# Side-chain preferences of a minibinder against flavodoxin

Target, *Clostridium* flavodoxin: MKTVIIYSTKHEFTKDCSIKLSQKLNGDVELFNLKENNDVKLDQYDNVIIGSPIYMGQILKEIQKFCMENLDKLKDKNIGLFLCGMSEEKKMQEFFNAFPEALLNKSIVKECFGGAFIFKKMNFFEKFIVKRITKSSDDMMKNEEENIDKFAQKFNLIEK

Starting binder, 85 residues: SPEIYERAEAAIVQALKDLFPNGEPINTGNAGAVVGAIMRVLKDFGLDDPDKLSDAERQATAVAIDRAMTAAEKYLAEVRKRLAQ

Here is the predicted structure of the unmutated complex.
Amino acid sequence: MKTVIIYSTKHEFTKDCSIKLSQKLNGDVELFNLKENNDVKLDQYDNVIIGSPIYMGQILKEIQKFCMENLDKLKDKNIGLFLCGMSEEKKMQEFFNAFPEALLNKSIVKECFGGAFIFKKMNFFEKFIVKRITKSSDDMMKNEEENIDKFAQKFNLIEK
Amino acid sequence: SPEIYERAEAAIVQALKDLFPNGEPINTGNAGAVVGAIMRVLKDFGLDDPDKLSDAERQATAVAIDRAMTAAEKYLAEVRKRLAQ
């Protein structure tokens, strides 16, 4: 089975998560960054995974547009969805607010990959905010890796 | 123009309240959403680019951010406490 991970990102965290996920998936896996190219040919893939950061309850506009424009083709695929930068407590609410209902209903796995930090792309205020949060929390990077593993385990089960 | 930082602080508090209507705690899992919300407020106040600010302005902005996050964390904890009753 052939898989594409379609993502977009502002701060490379979603790209890093997409790469990590691709390394844990079975079969032939390709990465497609919608910031670089929007001409993905879905017919060749059995599995489509769509990932985006979330800001103020919204995914990136290029991901929104891709989902809406390709809804008919996506309905015949095995669908995985992931979000970066949201809380586990609001996970399902954020997915319902971010993606079209038809795509959510078709998806077989939905996971939040947490808020791992991309310091080299952040300005002074962004770094200040992140360091402020990390000093208030002991449990940073473990959550994202565990959820990437969880996504991959669930998605790999559909092959057999 | 010290008033701008008090207004920015208040706007950040409100943005964080709106982001977490059920009193969810600020943590690493939602750090991206928190950064985004704060930076959008700073952009509305013309404070979002630290390289365009003096040292004093950057410091005042950082203080406003810290105060706003402290106030929001306190408020969110009270919301959780009320919902648990």

In the starting design, the binder's second and third helices lay against a target helix bearing Phe125, Phe128, Ile129, Arg132 and Ile133, while the loop before helix 2 reached toward target Ser87, Glu89 and Lys90. All structures and mutational effects described here were inferred by computation, not measured. Each variant was built on and compared with the baseline, the best design up to that point.

## The loops and their surroundings

The first variant changed glutamate 24 to arginine and leucine 47 to phenylalanine. Glu24 had rested on target Glu89 and Lys90, and Leu47 had grazed target Phe125. Taken together, the mutations appeared binding-neutral in the prediction. Arg24 formed a salt bridge with Glu89, perhaps too exposed to add much, and Phe47 remained marginal.

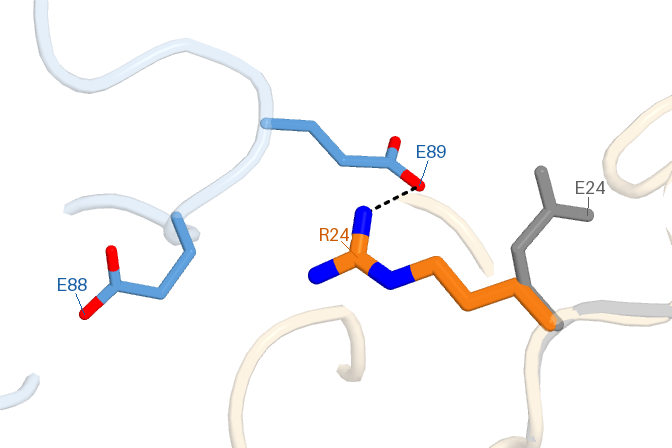
Glutamate 24 to arginine beside target Glu88 and Glu89, with the old side chain gray, the new one orange and the target blue. Each close-up shows one of several predicted models, with close polar atoms joined by dashes; the discussion ignores those that don't recur across predictions.

Glutamate 24 to alanine was paired with alanine 33 to methionine, at a helix 2 position whose backbone had hydrogen-bonded to target Gly85. This binder was predicted to bind about as strongly as the baseline. Neither new residue kept a steady contact, suggesting that the original ones were dispensable.

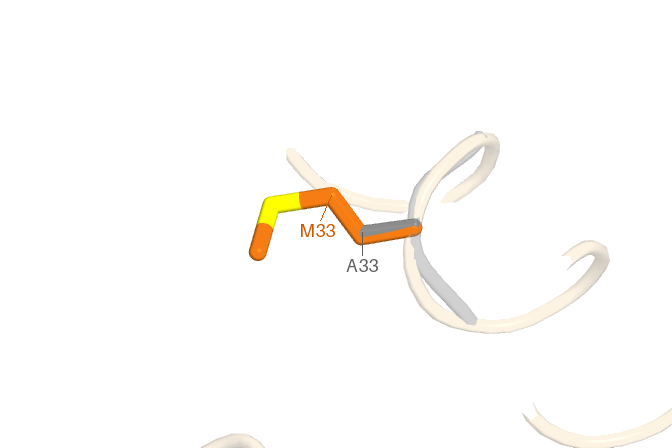
Alanine 33 to methionine, with no target residue near enough to draw.

Another variant combined proline 50 to leucine, leucine 53 to valine and aspartate 66 to tyrosine. Both loop residues had touched target Phe125, while Asp66, in helix 3, had met Phe128 and formed a salt bridge with Arg132. Predicted affinity was compromised. Leu50 kept proline's contacts, but Val53 fell short of the target and Tyr66 packed without pairing charges. Either loss could have been responsible.

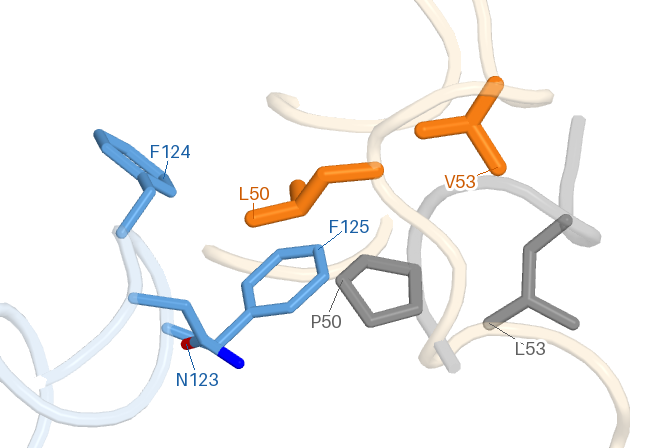
Proline 50 to leucine and leucine 53 to valine near target Asn123, Phe124 and Phe125.

Threonine 28 to glutamate, glycine 29 to asparagine and glycine 32 to glutamate altered the approach to helix 2. Thr28 had lain on target Met140, and the glycines had skirted the target around Gly85 to Ser87. Computed binding was essentially flat. The new residues touched the target faintly or not at all, so this stretch seemed permissive.

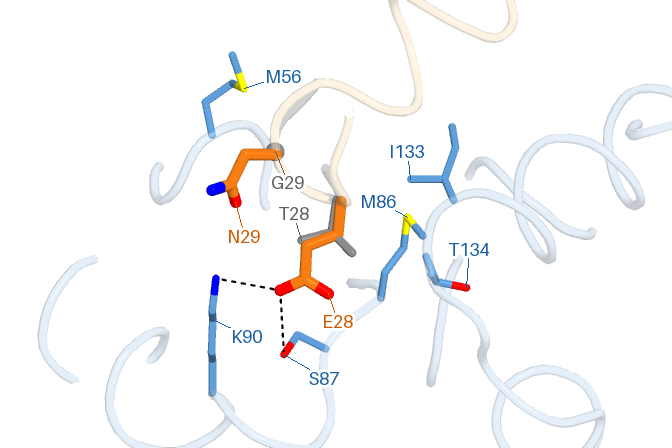
Threonine 28 to glutamate and glycine 29 to asparagine near target Met86, Ser87, Ile133 and Thr134.

## Contacts along the target helix

Threonine 28 to glutamate recurred with glutamine 14 to glutamate, away from the interface, and methionine 69 to leucine. Met69, in helix 3, had spanned target Ile129, Arg132 and Ile133. The predicted strength of binding persisted. Glu28 lay on target Thr134 and Met140, and Leu69 retained only Arg132, so methionine's reach was apparently unnecessary.

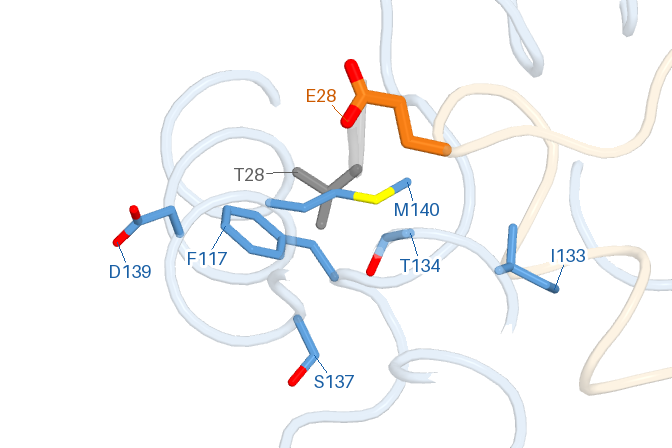
Threonine 28 to glutamate near target Thr134 and Met140.

Glycine 36 to tryptophan, aspartate 66 to tryptophan and methionine 69 to tryptophan affected one position without steady contacts and two facing target Arg132. The set was predicted to be detrimental to binding. No reliable pose emerged; crowding by the large rings and loss of the acid were plausible causes.

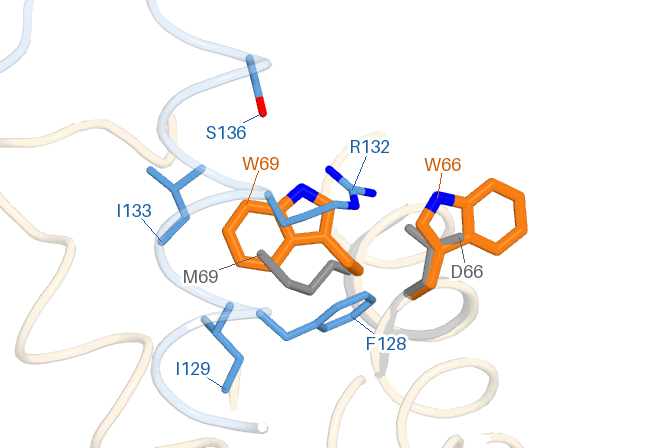
Methionine 69 to tryptophan and aspartate 66 to tryptophan, overlaid on the earlier pose near target Phe128, Ile129 and Arg132.

Alanine 33 to threonine accompanied isoleucine 38 to valine, both in helix 2, where they had contacted target Gly85 and Ile129, respectively. In the model, the pair appeared neutral for binding. Thr33 lost steady contact, but Val38 still met Ile129, suggesting that a smaller hydrophobic group sufficed.

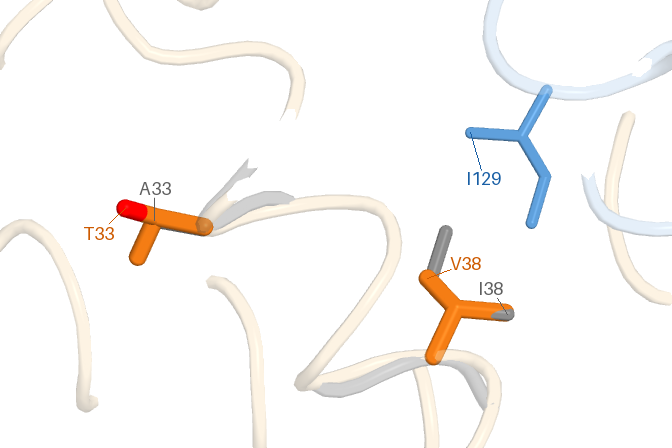
Alanine 33 to threonine and isoleucine 38 to valine, with target Ile129.

Alanine 37 to glycine, at a noncontacting helix 2 position, was combined with proline 50 to phenylalanine and aspartate 66 to serine. Pro50 had covered target Asn123 to Phe125, and Asp66 had paired with Arg132. This binder was expected to bind more weakly than the baseline. The salt bridge vanished, Phe50 missed Asn123, and binder Arg58 left Phe125. Glycine may also have loosened the helix.

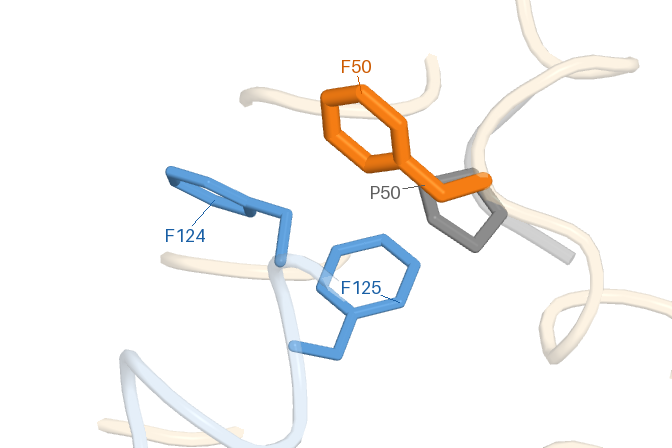
Proline 50 to phenylalanine beside target Phe124 and Phe125.

Threonine 28 to histidine, alanine 33 to tyrosine and threonine 61 to valine replaced residues touching target Met140, Gly85 and Phe125, respectively. Modelled affinity was essentially unaltered. His28 shifted to target Thr134, Val61 kept Phe125, and Tyr33 reached Met56 and Ser87 and hydrogen-bonded to Glu94. The added contacts evidently brought no net benefit.

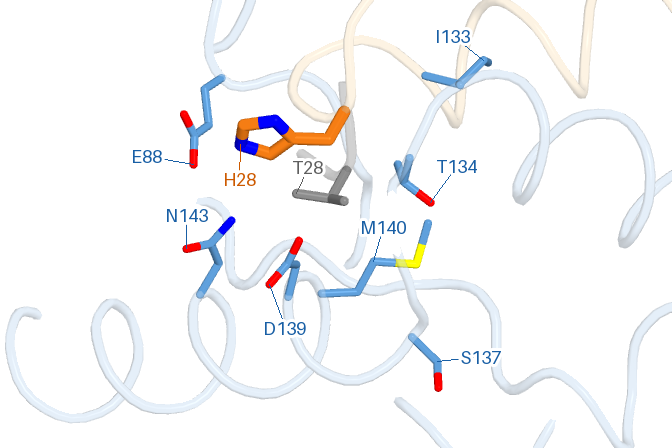
Threonine 28 to histidine near target Thr134 and Met140.

Arginine 58 to tyrosine and aspartate 66 to asparagine changed helix 3 residues that had met target Phe125 and Arg132, respectively. Predicted binding was down, and the binder could not be placed reliably. Asparagine resembles aspartate but lacks its charge, which again implicated the salt bridge, although Tyr58 may have contributed.

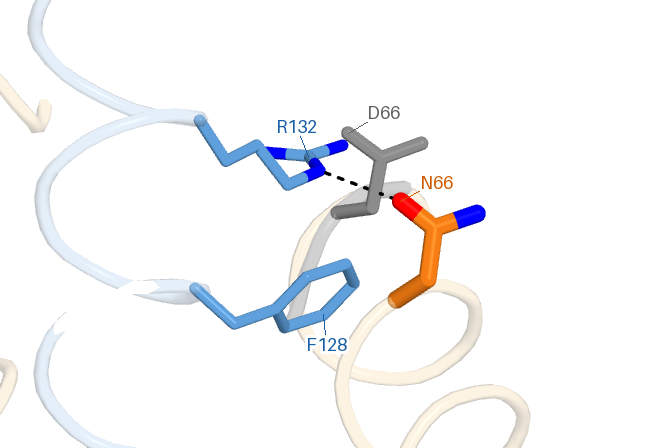
Aspartate 66 to asparagine beside target Phe128 and Arg132.

## The hydrophobic core and its rim

Leucine 19 to serine, leucine 47 to histidine and isoleucine 65 to arginine were introduced together. The Leu19 backbone, in helix 1, had bonded to target Lys90, Leu47 had brushed Phe125, and Ile65 had sat against Phe125 and Phe128. The predicted strength of binding shrank sharply, leaving no dependable pose. A charge in the aromatic patch was a likely liability, though losing the leucines could also have disturbed the fold.

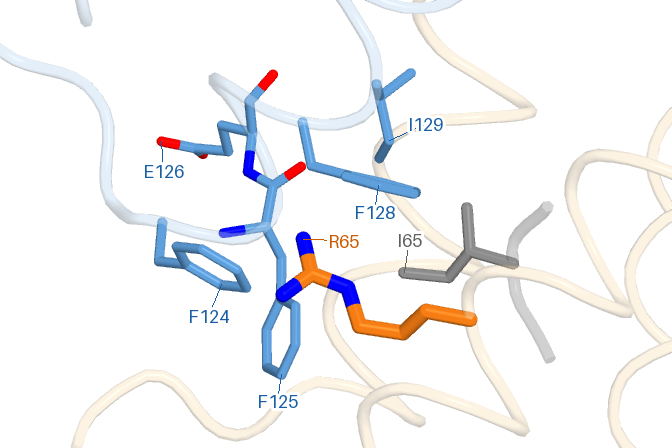
Isoleucine 65 to arginine, overlaid on the earlier pose near target Phe125, Phe128 and Ile129.

Valine 35 to leucine was paired with methionine 69 to isoleucine. Val35, in helix 2, had touched target Glu126 and Ile129, and Met69 had covered Ile129, Arg132 and Ile133. The pair was predicted to be highly beneficial and became the baseline. Leu35 additionally reached target Tyr55 and Val130, while binder Met39 and Arg40 engaged target Met56. Ile69 kept only Arg132, so better filling by Leu35 was the likelier explanation, although neither mutation was tested alone.

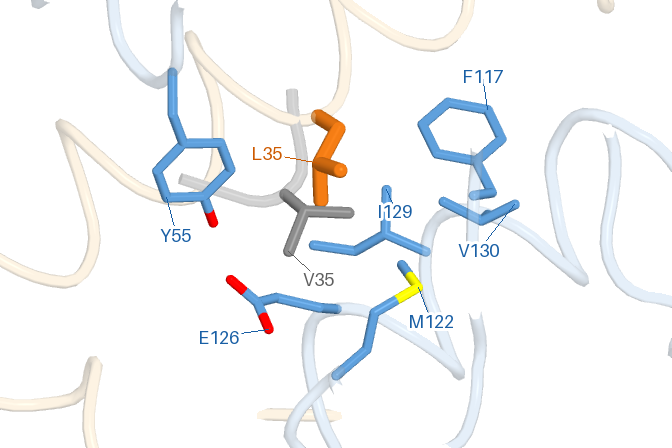
Valine 35 to leucine among target Tyr55, Glu126, Ile129 and Val130.

Leucine 35 to methionine and isoleucine 69 to valine revisited those positions, facing target Val130 and Arg132, respectively. Together they appeared to disfavor binding in the prediction. Both kept their partners, though binder Ile65 lost target Phe125. Methionine's flexibility or valine's smaller size may have mattered, but the contacts did not settle this.

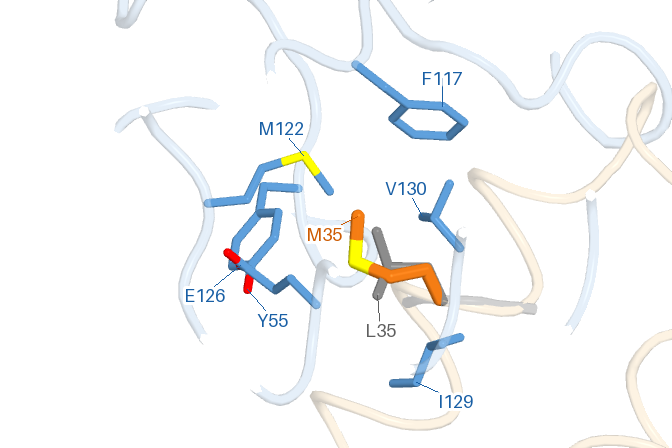
Leucine 35 to methionine among target Tyr55, Glu126, Ile129 and Val130.

Glycine 36 to aspartate, threonine 61 to isoleucine and alanine 62 to valine enlarged residues that had grazed target Met56, touched Phe125 and touched Phe128, respectively. This binder was predicted to bind less strongly than the baseline. Asp36 hydrogen-bonded to the Met56 backbone and Val62 spread onto Phe124 and Phe125, but binder Ile65 lost Phe125 and Leu19 lost its bond to target Lys90. Extra bulk may have displaced helix 3.

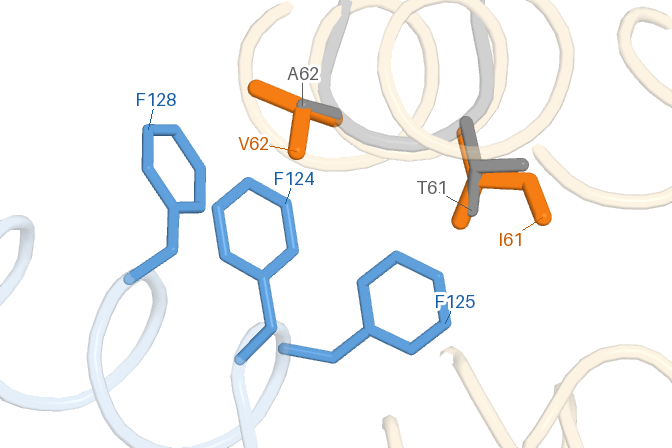
Alanine 62 to valine and threonine 61 to isoleucine against target Phe124, Phe125 and Phe128.

Leucine 19 to isoleucine, alanine 31 to glutamate and proline 50 to isoleucine altered contacts with target Lys90, Phe117 and Asn123 to Phe125, respectively. Predicted affinity was severely compromised, and no credible pose was found. Glu31 would have brought a charge into hydrophobic surroundings, a plausible but unisolated cause.

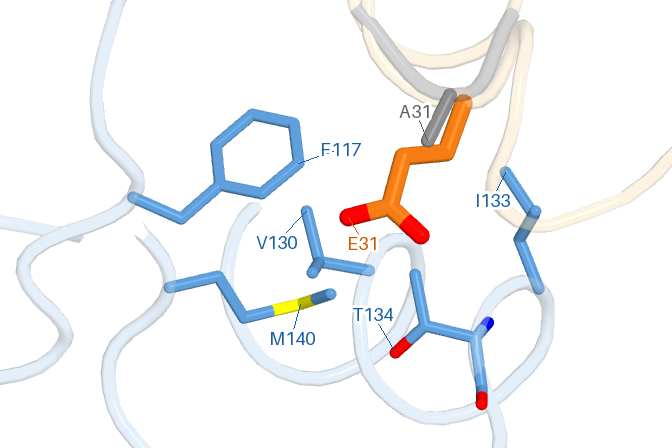
Alanine 31 to glutamate, overlaid on the earlier pose near target Phe117, Val130 and Ile133.

Threonine 28 to glutamate, glycine 36 to asparagine and threonine 61 to serine changed residues lying on target Thr134, barely reaching Met56 and lying on Phe125, respectively. Computed binding was up, and this variant became the baseline. Glu28 added Met140, Ser61 kept Phe125, and Asn36 hydrogen-bonded to the Met56 backbone. Binder Leu19 and Phe20 now met target Lys91, and Gly29 bonded to Glu88. Glu28 had appeared in neutral variants and Asp36 had made a similar bond, so the gain may have come from an uncharged residue at 36, a smaller one at 61, or the combination.

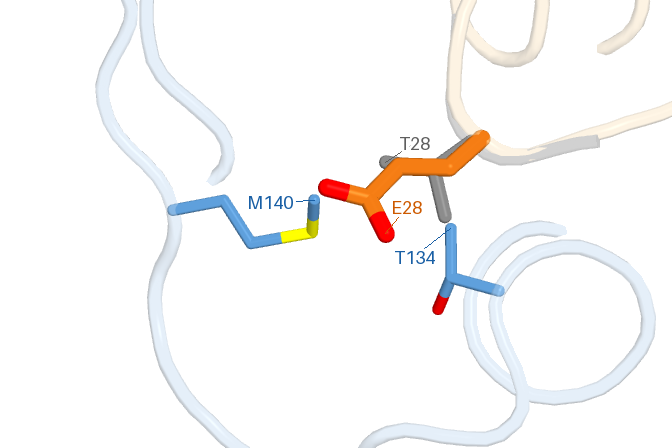
Threonine 28 to glutamate beside target Thr134 and Met140.

Phenylalanine 20 to tryptophan, alanine 33 to phenylalanine and isoleucine 38 to threonine replaced residues contacting target Lys91, Ser87 and Ile129, respectively. The predicted strength of binding fell steeply. Trp20 lost contact, Phe33 lay on Ser87 and Glu94, and hydrogen bonds to target Lys91, Met86 and Met56 disappeared. Since Tyr33 and Val38 had been tolerated earlier, the bulk of Trp20 or the polarity of Thr38 against Ile129 seemed likelier causes.

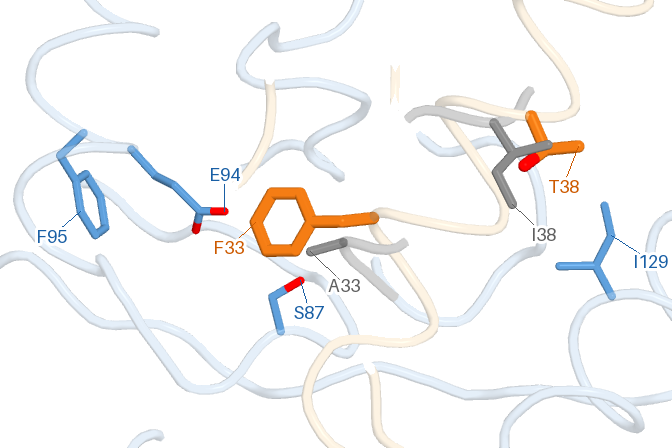
Alanine 33 to phenylalanine and isoleucine 38 to threonine, with target Ser87, Glu94 and Ile129.

## Preferences of the site

The best design carried Glu28, Leu35, Asn36, Ser61 and Ile69. It had a confidently modelled interface and was predicted to bind far better than the starting design.

Its sequence was: SPEIYERAEAAIVQALKDLFPNGEPINEGNAGAVLNAIMRVLKDFGLDDPDKLSDAERQASAVAIDRAITAAEKYLAEVRKRLAQ

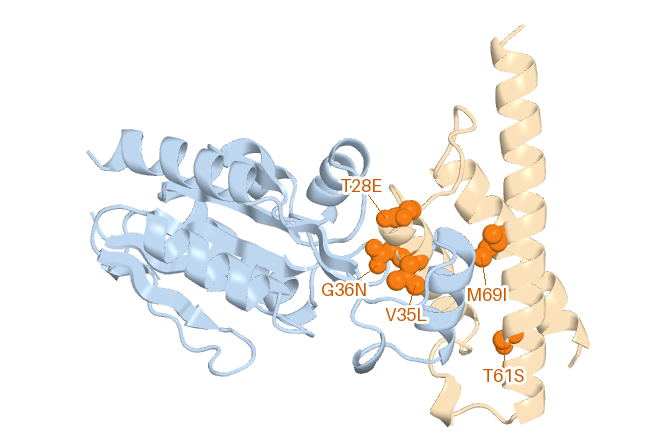
The final complex, with the target pale blue, the binder pale orange and the changed side chains as orange spheres.

The predictions favored hydrophobic coverage of the target helix from Phe125 to Ile133, with leucine at binder position 35, aliphatic residues at 38, 65 and 69, and Met39 alongside. They favored small residues at 31, 61 and 62, and asparagine at 36 against the backbone of target Met56. Target Arg132 was met by binder Asp66, Thr70 and Glu73, and every variant that replaced Asp66 fared worse, as did those replacing Pro50 or Leu19. Binder positions 24, 28 and 33 were more tolerant.

Because mutations always came in groups, these assignments remained inferences. With that reservation, the predictions argued against charges at binder positions 31 and 65, a polar residue at 38, tryptophans crowded into the interface, and removal of the acid at 66 opposite target Arg132.